# Changing a nanobody against dynein light chain, round by round

The target was dynein light chain, a small subunit of the eukaryotic dynein motor. The site combined its N-terminal loop, a short strand and one face of a helix, and the binder was a 125-residue nanobody (VHH).

Target sequence: MSDAKVESPAAANAPANGTKPVERKVVVKSVDMSDEMRTDAIKIITDAFDANTIEKDIAANIKRECDRKFGATWHVIVGRNFGSYVTHETKHFLFLYVDQTAVMIFKSG

Starting nanobody: QVQLQESGGGTVQPGGSLKLSCSAAPESFSILIGMGWFRQAPGQEREFVAGINLVSGSTYYADSVKGRFTISRDNAMNAVYLQMNSVKAEDTAVYYCAATHYLRITVRPERYDYWGQGTQVTVSS

Backbone model:
Amino acid sequence: MSDAKVESPAAANAPANGTKPVERKVVVKSVDMSDEMRTDAIKIITDAFDANTIEKDIAANIKRECDRKFGATWHVIVGRNFGSYVTHETKHFLFLYVDQTAVMIFKSG
Amino acid sequence: QVQLQESGGGTVQPGGSLKLSCSAAPESFSILIGMGWFRQAPGQEREFVAGINLVSGSTYYADSVKGRFTISRDNAMNAVYLQMNSVKAEDTAVYYCAATHYLRITVRPERYDYWGQGTQVTVSS
């Protein structure tokens, strides 16, 4: 995994090398998570969207990276319209939107 | 609503230094993706100065300030700073802190969701 890309503001609206950077809006809707973990989780989530297009693959990517970085066991839902009812470990829940796509992650079990 | 509070503005001599601060409440700071500084001199449009991606830590600078200004963050203080060194007369402006939910830092003011009230920086002999 490459480190964070440093882009000049003049080039912020220019395409990246070989692929156009996707401009993403991330809106946190609900969080029960330390600030450090949340920052790390958002990077995992946004990297997963950069690397994958199918929601199932995005979810799988996020789950695997969360298990690796934070310890098992994480559960991930990626989609647009869903209801949910889950039980999670305290301080291990994040619900946010990447543009119009909802992402819910939590640790349980 | 995220509310941004600037501080640190004032008068400084050419070649001098000044440090601006922008803070928010902890719960507001935790949902932001990026922050930056813009400036506006009388009769001019708001101009990007510097920005920082709060997720990746990457920093960005307008060419006119590169090498002289440094943007940094302090997550414990829920703040970002603009260290202004080697200031010039053309740096005189009202400086605005801005924040965004967009993942990529841009020079376009319309991509910023929240703005502070501004703090005056005046470079004079």

All structures and binding outcomes here are computed predictions, with no assay behind them. Numbering is sequential along each chain, with no antibody scheme applied.

In the starting model, CDR3 residues H101 and L103 made backbone hydrogen bonds with target V26 and R24. Binder R104, R111 and D113 formed salt bridges with target E7, E23 and K25, respectively, while CDR1 and CDR2 both reached the helix. Each round began from the best design so far, called the parent sequence.

## Round 1: R104->P

When R104->P was introduced into CDR3, predicted binding improved, and the change was kept. Arginine had paired with target E7 and rested on P21, whereas proline lay against target E23. The pose shifted, costing binder L103 its packing on target R24 and T46, and binder D113 its salt bridge. Proline may have stiffened the loop enough to outweigh those losses.

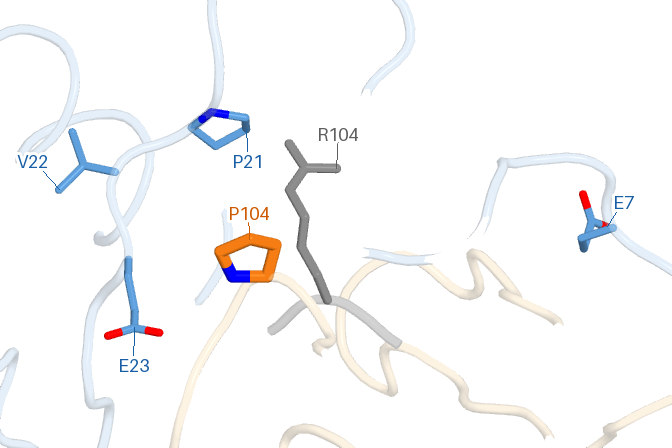
R104->P with target E7, P21, V22 and E23, showing the old side chain in gray, the new one in orange and target residues in blue. Throughout, dashed lines are the polar contacts of just the one model drawn; the text counts only contacts that most of the models share.

## Round 2: H101->D

Once H101->D was made, the binder was expected to grip far more loosely than the parent sequence. Histidine had lain against target K25 and V27 and bonded to the V26 backbone, but the variant could not be placed reliably. A charged carboxylate may be costly to strip of water beside this strand.

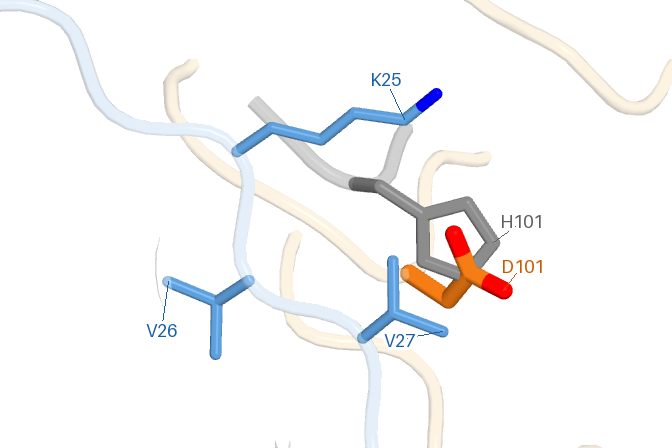
H101->D laid onto the parent's pose, with target K25, V26 and V27.

## Round 3: I31->R

The predicted effect of I31->R on binding was essentially null. In CDR1, arginine preserved isoleucine's contact with target V28 and, in a shifted pose, added a hydrogen bond to the target K29 backbone. The extra bond brought no evident benefit, so I31 stayed.

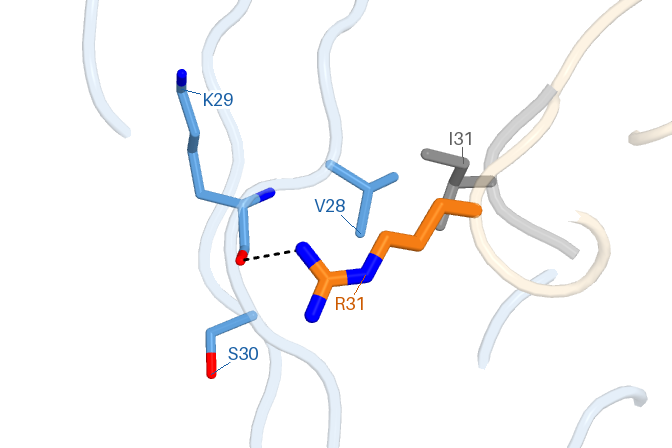
I31->R beside target V28, K29 and S30.

## Round 4: G57->L

Modelling estimated that G57->L left binding about unchanged. The pose moved, but neither residue at this CDR2 position touched the target consistently, so the added hydrophobic surface presumably had nothing to bury against.

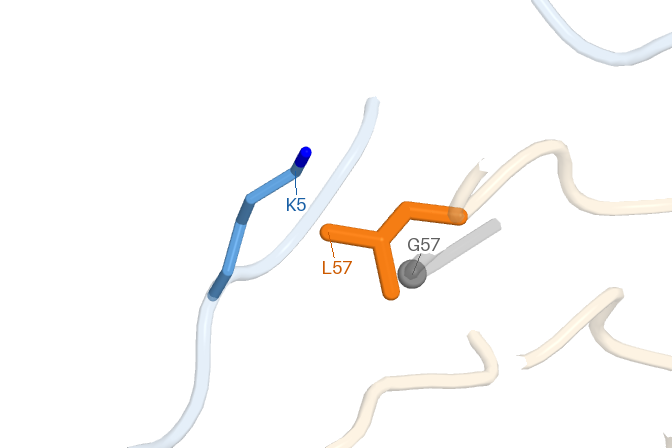
G57->L with target K5.

## Round 5: Y60->L

With Y60->L, the nanobody was predicted to bind much like the parent sequence. The CDR2 tyrosine had rested on target P9, while leucine found no lasting contact as the pose adjusted. That ring contact seemed dispensable here, but with nothing gained, Y60 remained.

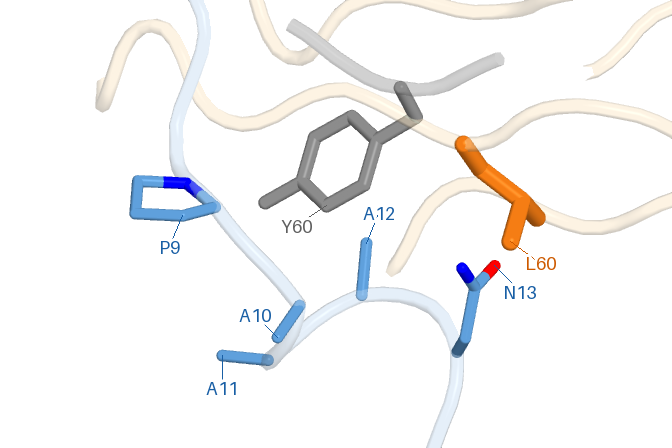
Y60->L near target P9 through N13.

## Round 6: V55->I

V55->I appeared to improve binding in the model and joined the parent sequence. Both side chains reached from CDR2 to I42 and K43 on the target helix, though the pose shifted. The extra carbon plausibly fitted more snugly against that isoleucine and the lysine's nonpolar stem.

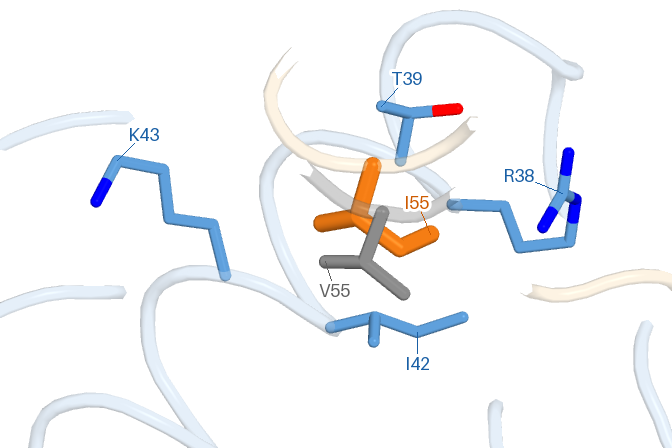
V55->I with target R38, T39, I42 and K43.

## Round 7: S30->A

When S30->A was introduced into CDR1, predicted binding held steady. Serine had formed a backbone hydrogen bond to target R38, which alanine only grazed. The binder also moved and lost a salt bridge between its R108 and target E23, at no apparent net cost. Serine stayed.

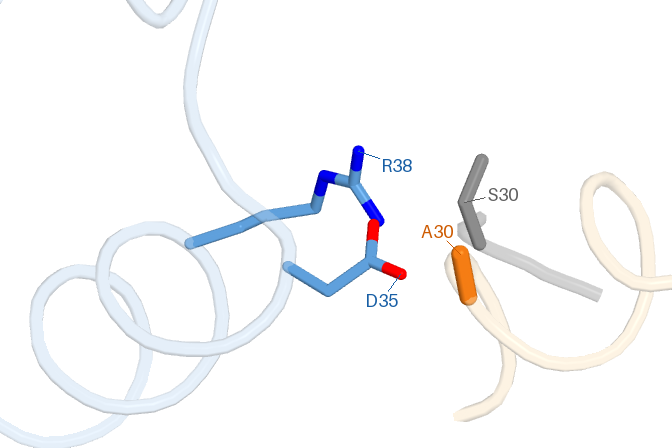
S30->A near target D35 and R38.

## Round 8: I31->R

Once I31->R was made in the parent now carrying I55, the expected grip was again about the same. The pose shifted, and arginine lay on target V28 as isoleucine had, this time without the added hydrogen bond. Its hydrocarbon stem probably served as an adequate substitute.

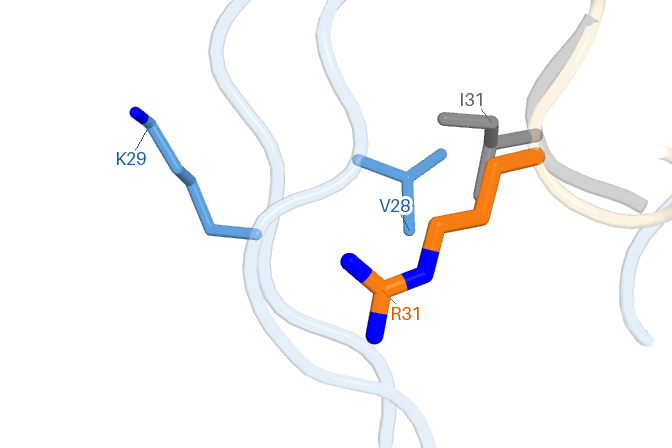
I31->R beside target V28 and K29.

## Round 9: I105->T

The computed effect of I105->T on binding was unfavorable. Neither residue held a steady contact with the target, so contacts did not explain the decline. Since the pose moved, isoleucine may have helped maintain the shape of CDR3.

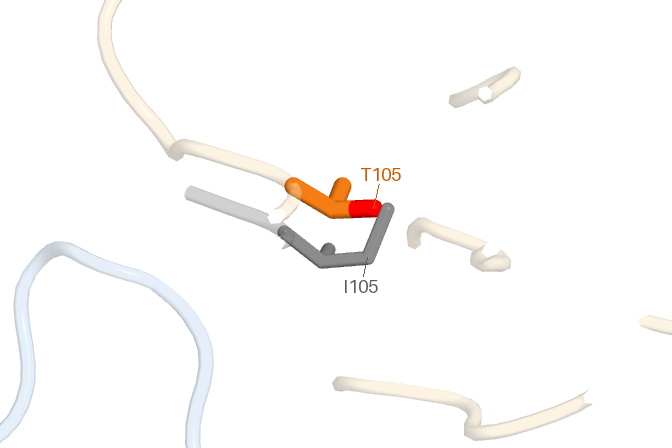
I105->T, with no target residue near enough to draw.

## Round 10: S30->Q

Modelling estimated that S30->Q made little difference to binding, and it was not adopted. In a shifted pose, glutamine kept the backbone hydrogen bond to target R38 and also leaned against that residue. Together with the alanine result, this suggested a tolerant position.

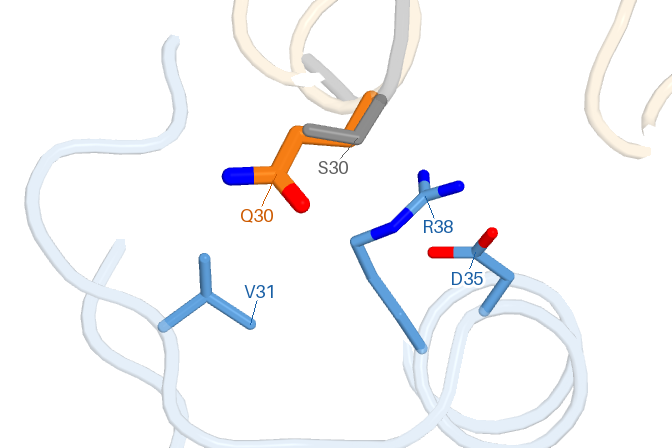
S30->Q with target V31, D35 and R38.

## Round 11: L54->I

With L54->I, the nanobody was predicted to bind more loosely. Both isomers only brushed target T39, leaving no clear explanation at the interface. Isoleucine branches closer to the backbone, which may have suited the CDR2 loop less well.

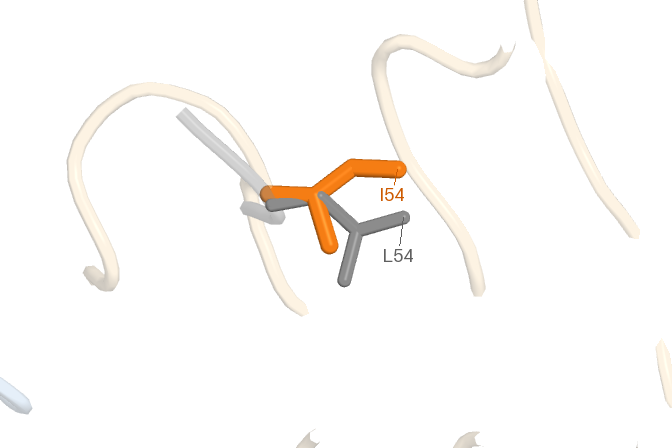
L54->I, with no target residue close enough to show.

## Round 12: L103->G

L103->G appeared to impair modelled binding severely. Leucine had paired backbone to backbone with target R24, while the glycine variant yielded no trustworthy pose. Glycine can form the same bond, but its flexibility may have unsettled this stretch of CDR3.

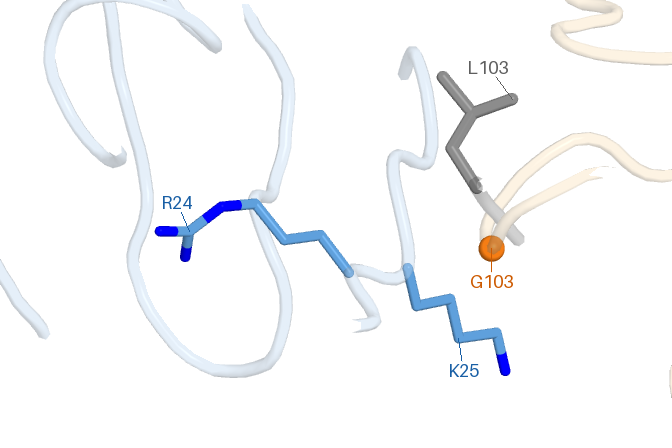
L103->G laid onto the parent's pose, with target R24 and K25.

## Round 13: L32->V

When L32->V was introduced, predicted binding stayed about level. The pose shifted, but this CDR1 position had no persistent target contact before or after, which probably made the shorter side chain harmless. Leucine was retained.

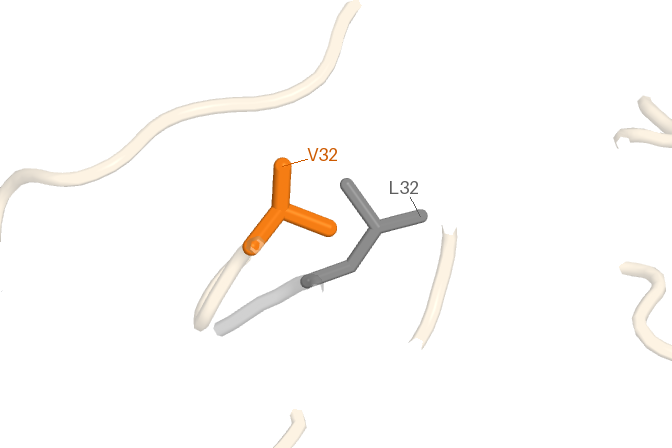
L32->V, with no target residue within drawing range.

## Round 14: H101->L

Once H101->L was made, the binder was expected to grip more tightly, and this became the parent sequence. Leucine preserved the packing on target K25 and the backbone pairing with V26, while giving up histidine's V27 contact and additional bond to V26. A nonpolar side chain may simply have suited the lysine's hydrocarbon stem better.

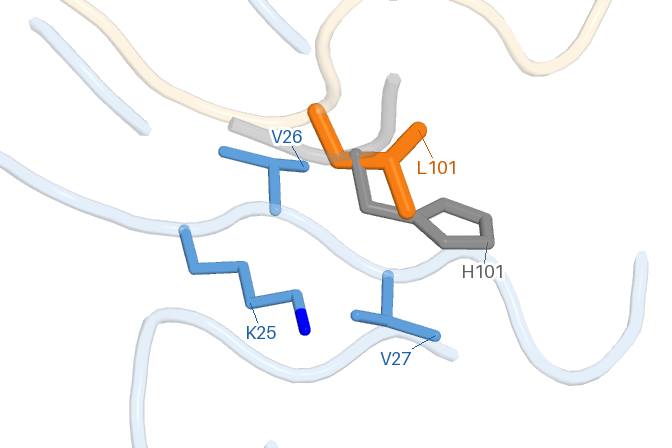
H101->L beside target K25, V26 and V27.

## Round 15: L103->H

The predicted effect of L103->H on binding was strongly unfavorable. Leucine's backbone had bonded to target R24, but no dependable placement emerged with histidine. Since both glycine and histidine fared badly, flexibility alone seemed an incomplete explanation, and side-chain shape or hydrophobicity probably mattered too.

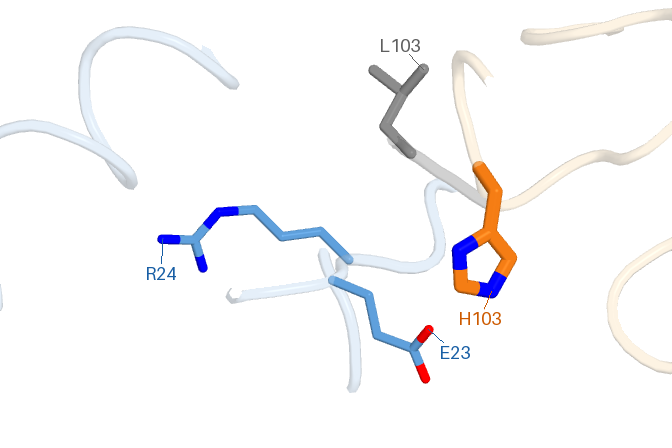
L103->H laid onto the parent's pose, with target E23 and R24.

## Round 16: R111->Y

Modelling estimated that R111->Y greatly diminished binding, leaving the pose uncertain. The CDR3 arginine had lain against target E23 and formed a salt bridge with it, despite the like charge of target K20 nearby. Neutral tyrosine would remove both attraction and repulsion, and the attraction presumably counted for more.

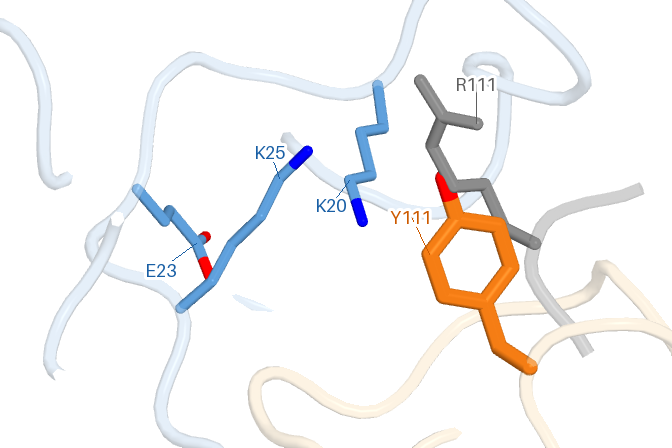
R111->Y with target K20, E23 and K25.

## Round 17: L101->Q

With L101->Q, the nanobody was predicted to bind more loosely, so leucine stayed. Although the pose shifted, glutamine still touched target K25 and paired with the V26 backbone. With the partners unchanged, polarity was a likely cause, consistent with the histidine and aspartate results.

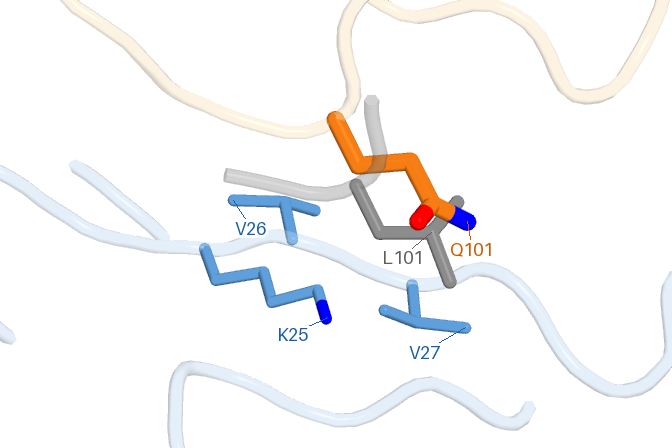
L101->Q beside target K25, V26 and V27.

## Round 18: T59->I/L103->Y/D113->E

T59->I/L103->Y/D113->E appeared to improve computed binding, and all three changes were kept. In CDR2, T59 had only skimmed target N13. In the shifted pose, I59 rested on target A4 and paired with the backbones of K5 and E7, while binder Y60 gained contact with target E7.

In CDR3, Y103 preserved leucine's backbone pairing with target R24 and nestled against target R24, V26, T46 and D50. It also hydrogen bonded to R24, D50 and the T46 backbone. A large ring tipped with a hydroxyl plausibly suited this partly polar space between strand and helix in a way the shorter histidine could not.

Binder E113 formed a salt bridge with target K25, which the shorter aspartate had scarcely reached. Because the changes arrived together, none could be credited alone.

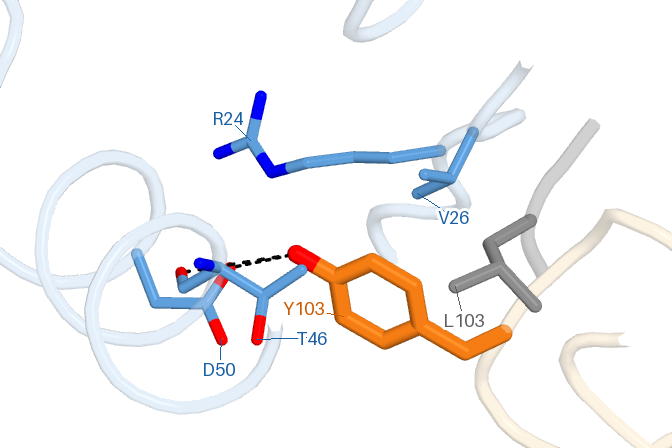
L103->Y with target R24, V26, T46 and D50.

## The resulting design

The best design came from round 18 and carried V55->I/T59->I/H101->L/L103->Y/R104->P/D113->E. It was predicted to bind far better than the start, with a confidently modelled interface.

Final nanobody: QVQLQESGGGTVQPGGSLKLSCSAAPESFSILIGMGWFRQAPGQEREFVAGINLISGSIYYADSVKGRFTISRDNAMNAVYLQMNSVKAEDTAVYYCAATLYYPITVRPERYEYWGQGTQVTVSS

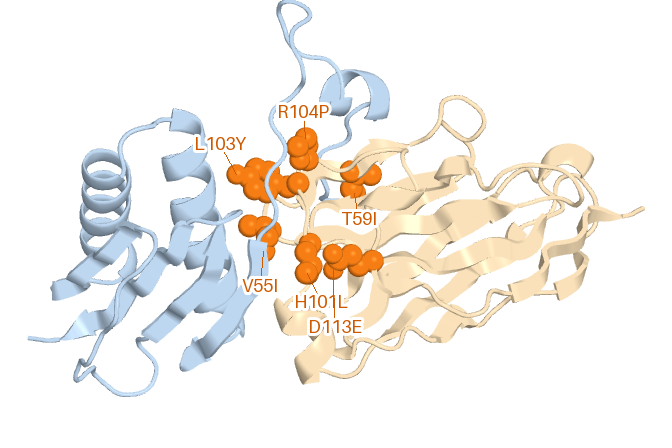
The whole final complex, with the target pale blue, the binder pale orange and side chains that differ from the start as orange spheres.

## What this target wants from a binder

The predictions favored a CDR3 whose backbone paired with target R24 and V26, using nonpolar leucine at binder position 101, a large side chain at 103 (leucine, or tyrosine within the combined change) and proline at 104. Beside these, binder R111 and E113 complemented the charges of target E23 and K25. In CDR2, isoleucine was preferred to valine at 55 against the helix, and the best design placed I59 along the target's N-terminal loop.

The predictions argued most strongly against aspartate at binder position 101, glycine or histidine at 103, and tyrosine at 111. They also disfavored glutamine at 101, isoleucine at 54 and threonine at 105, even though the latter two positions had little or no target contact. The changes tried at binder positions 30, 31, 32, 57 and 60 made little predicted difference.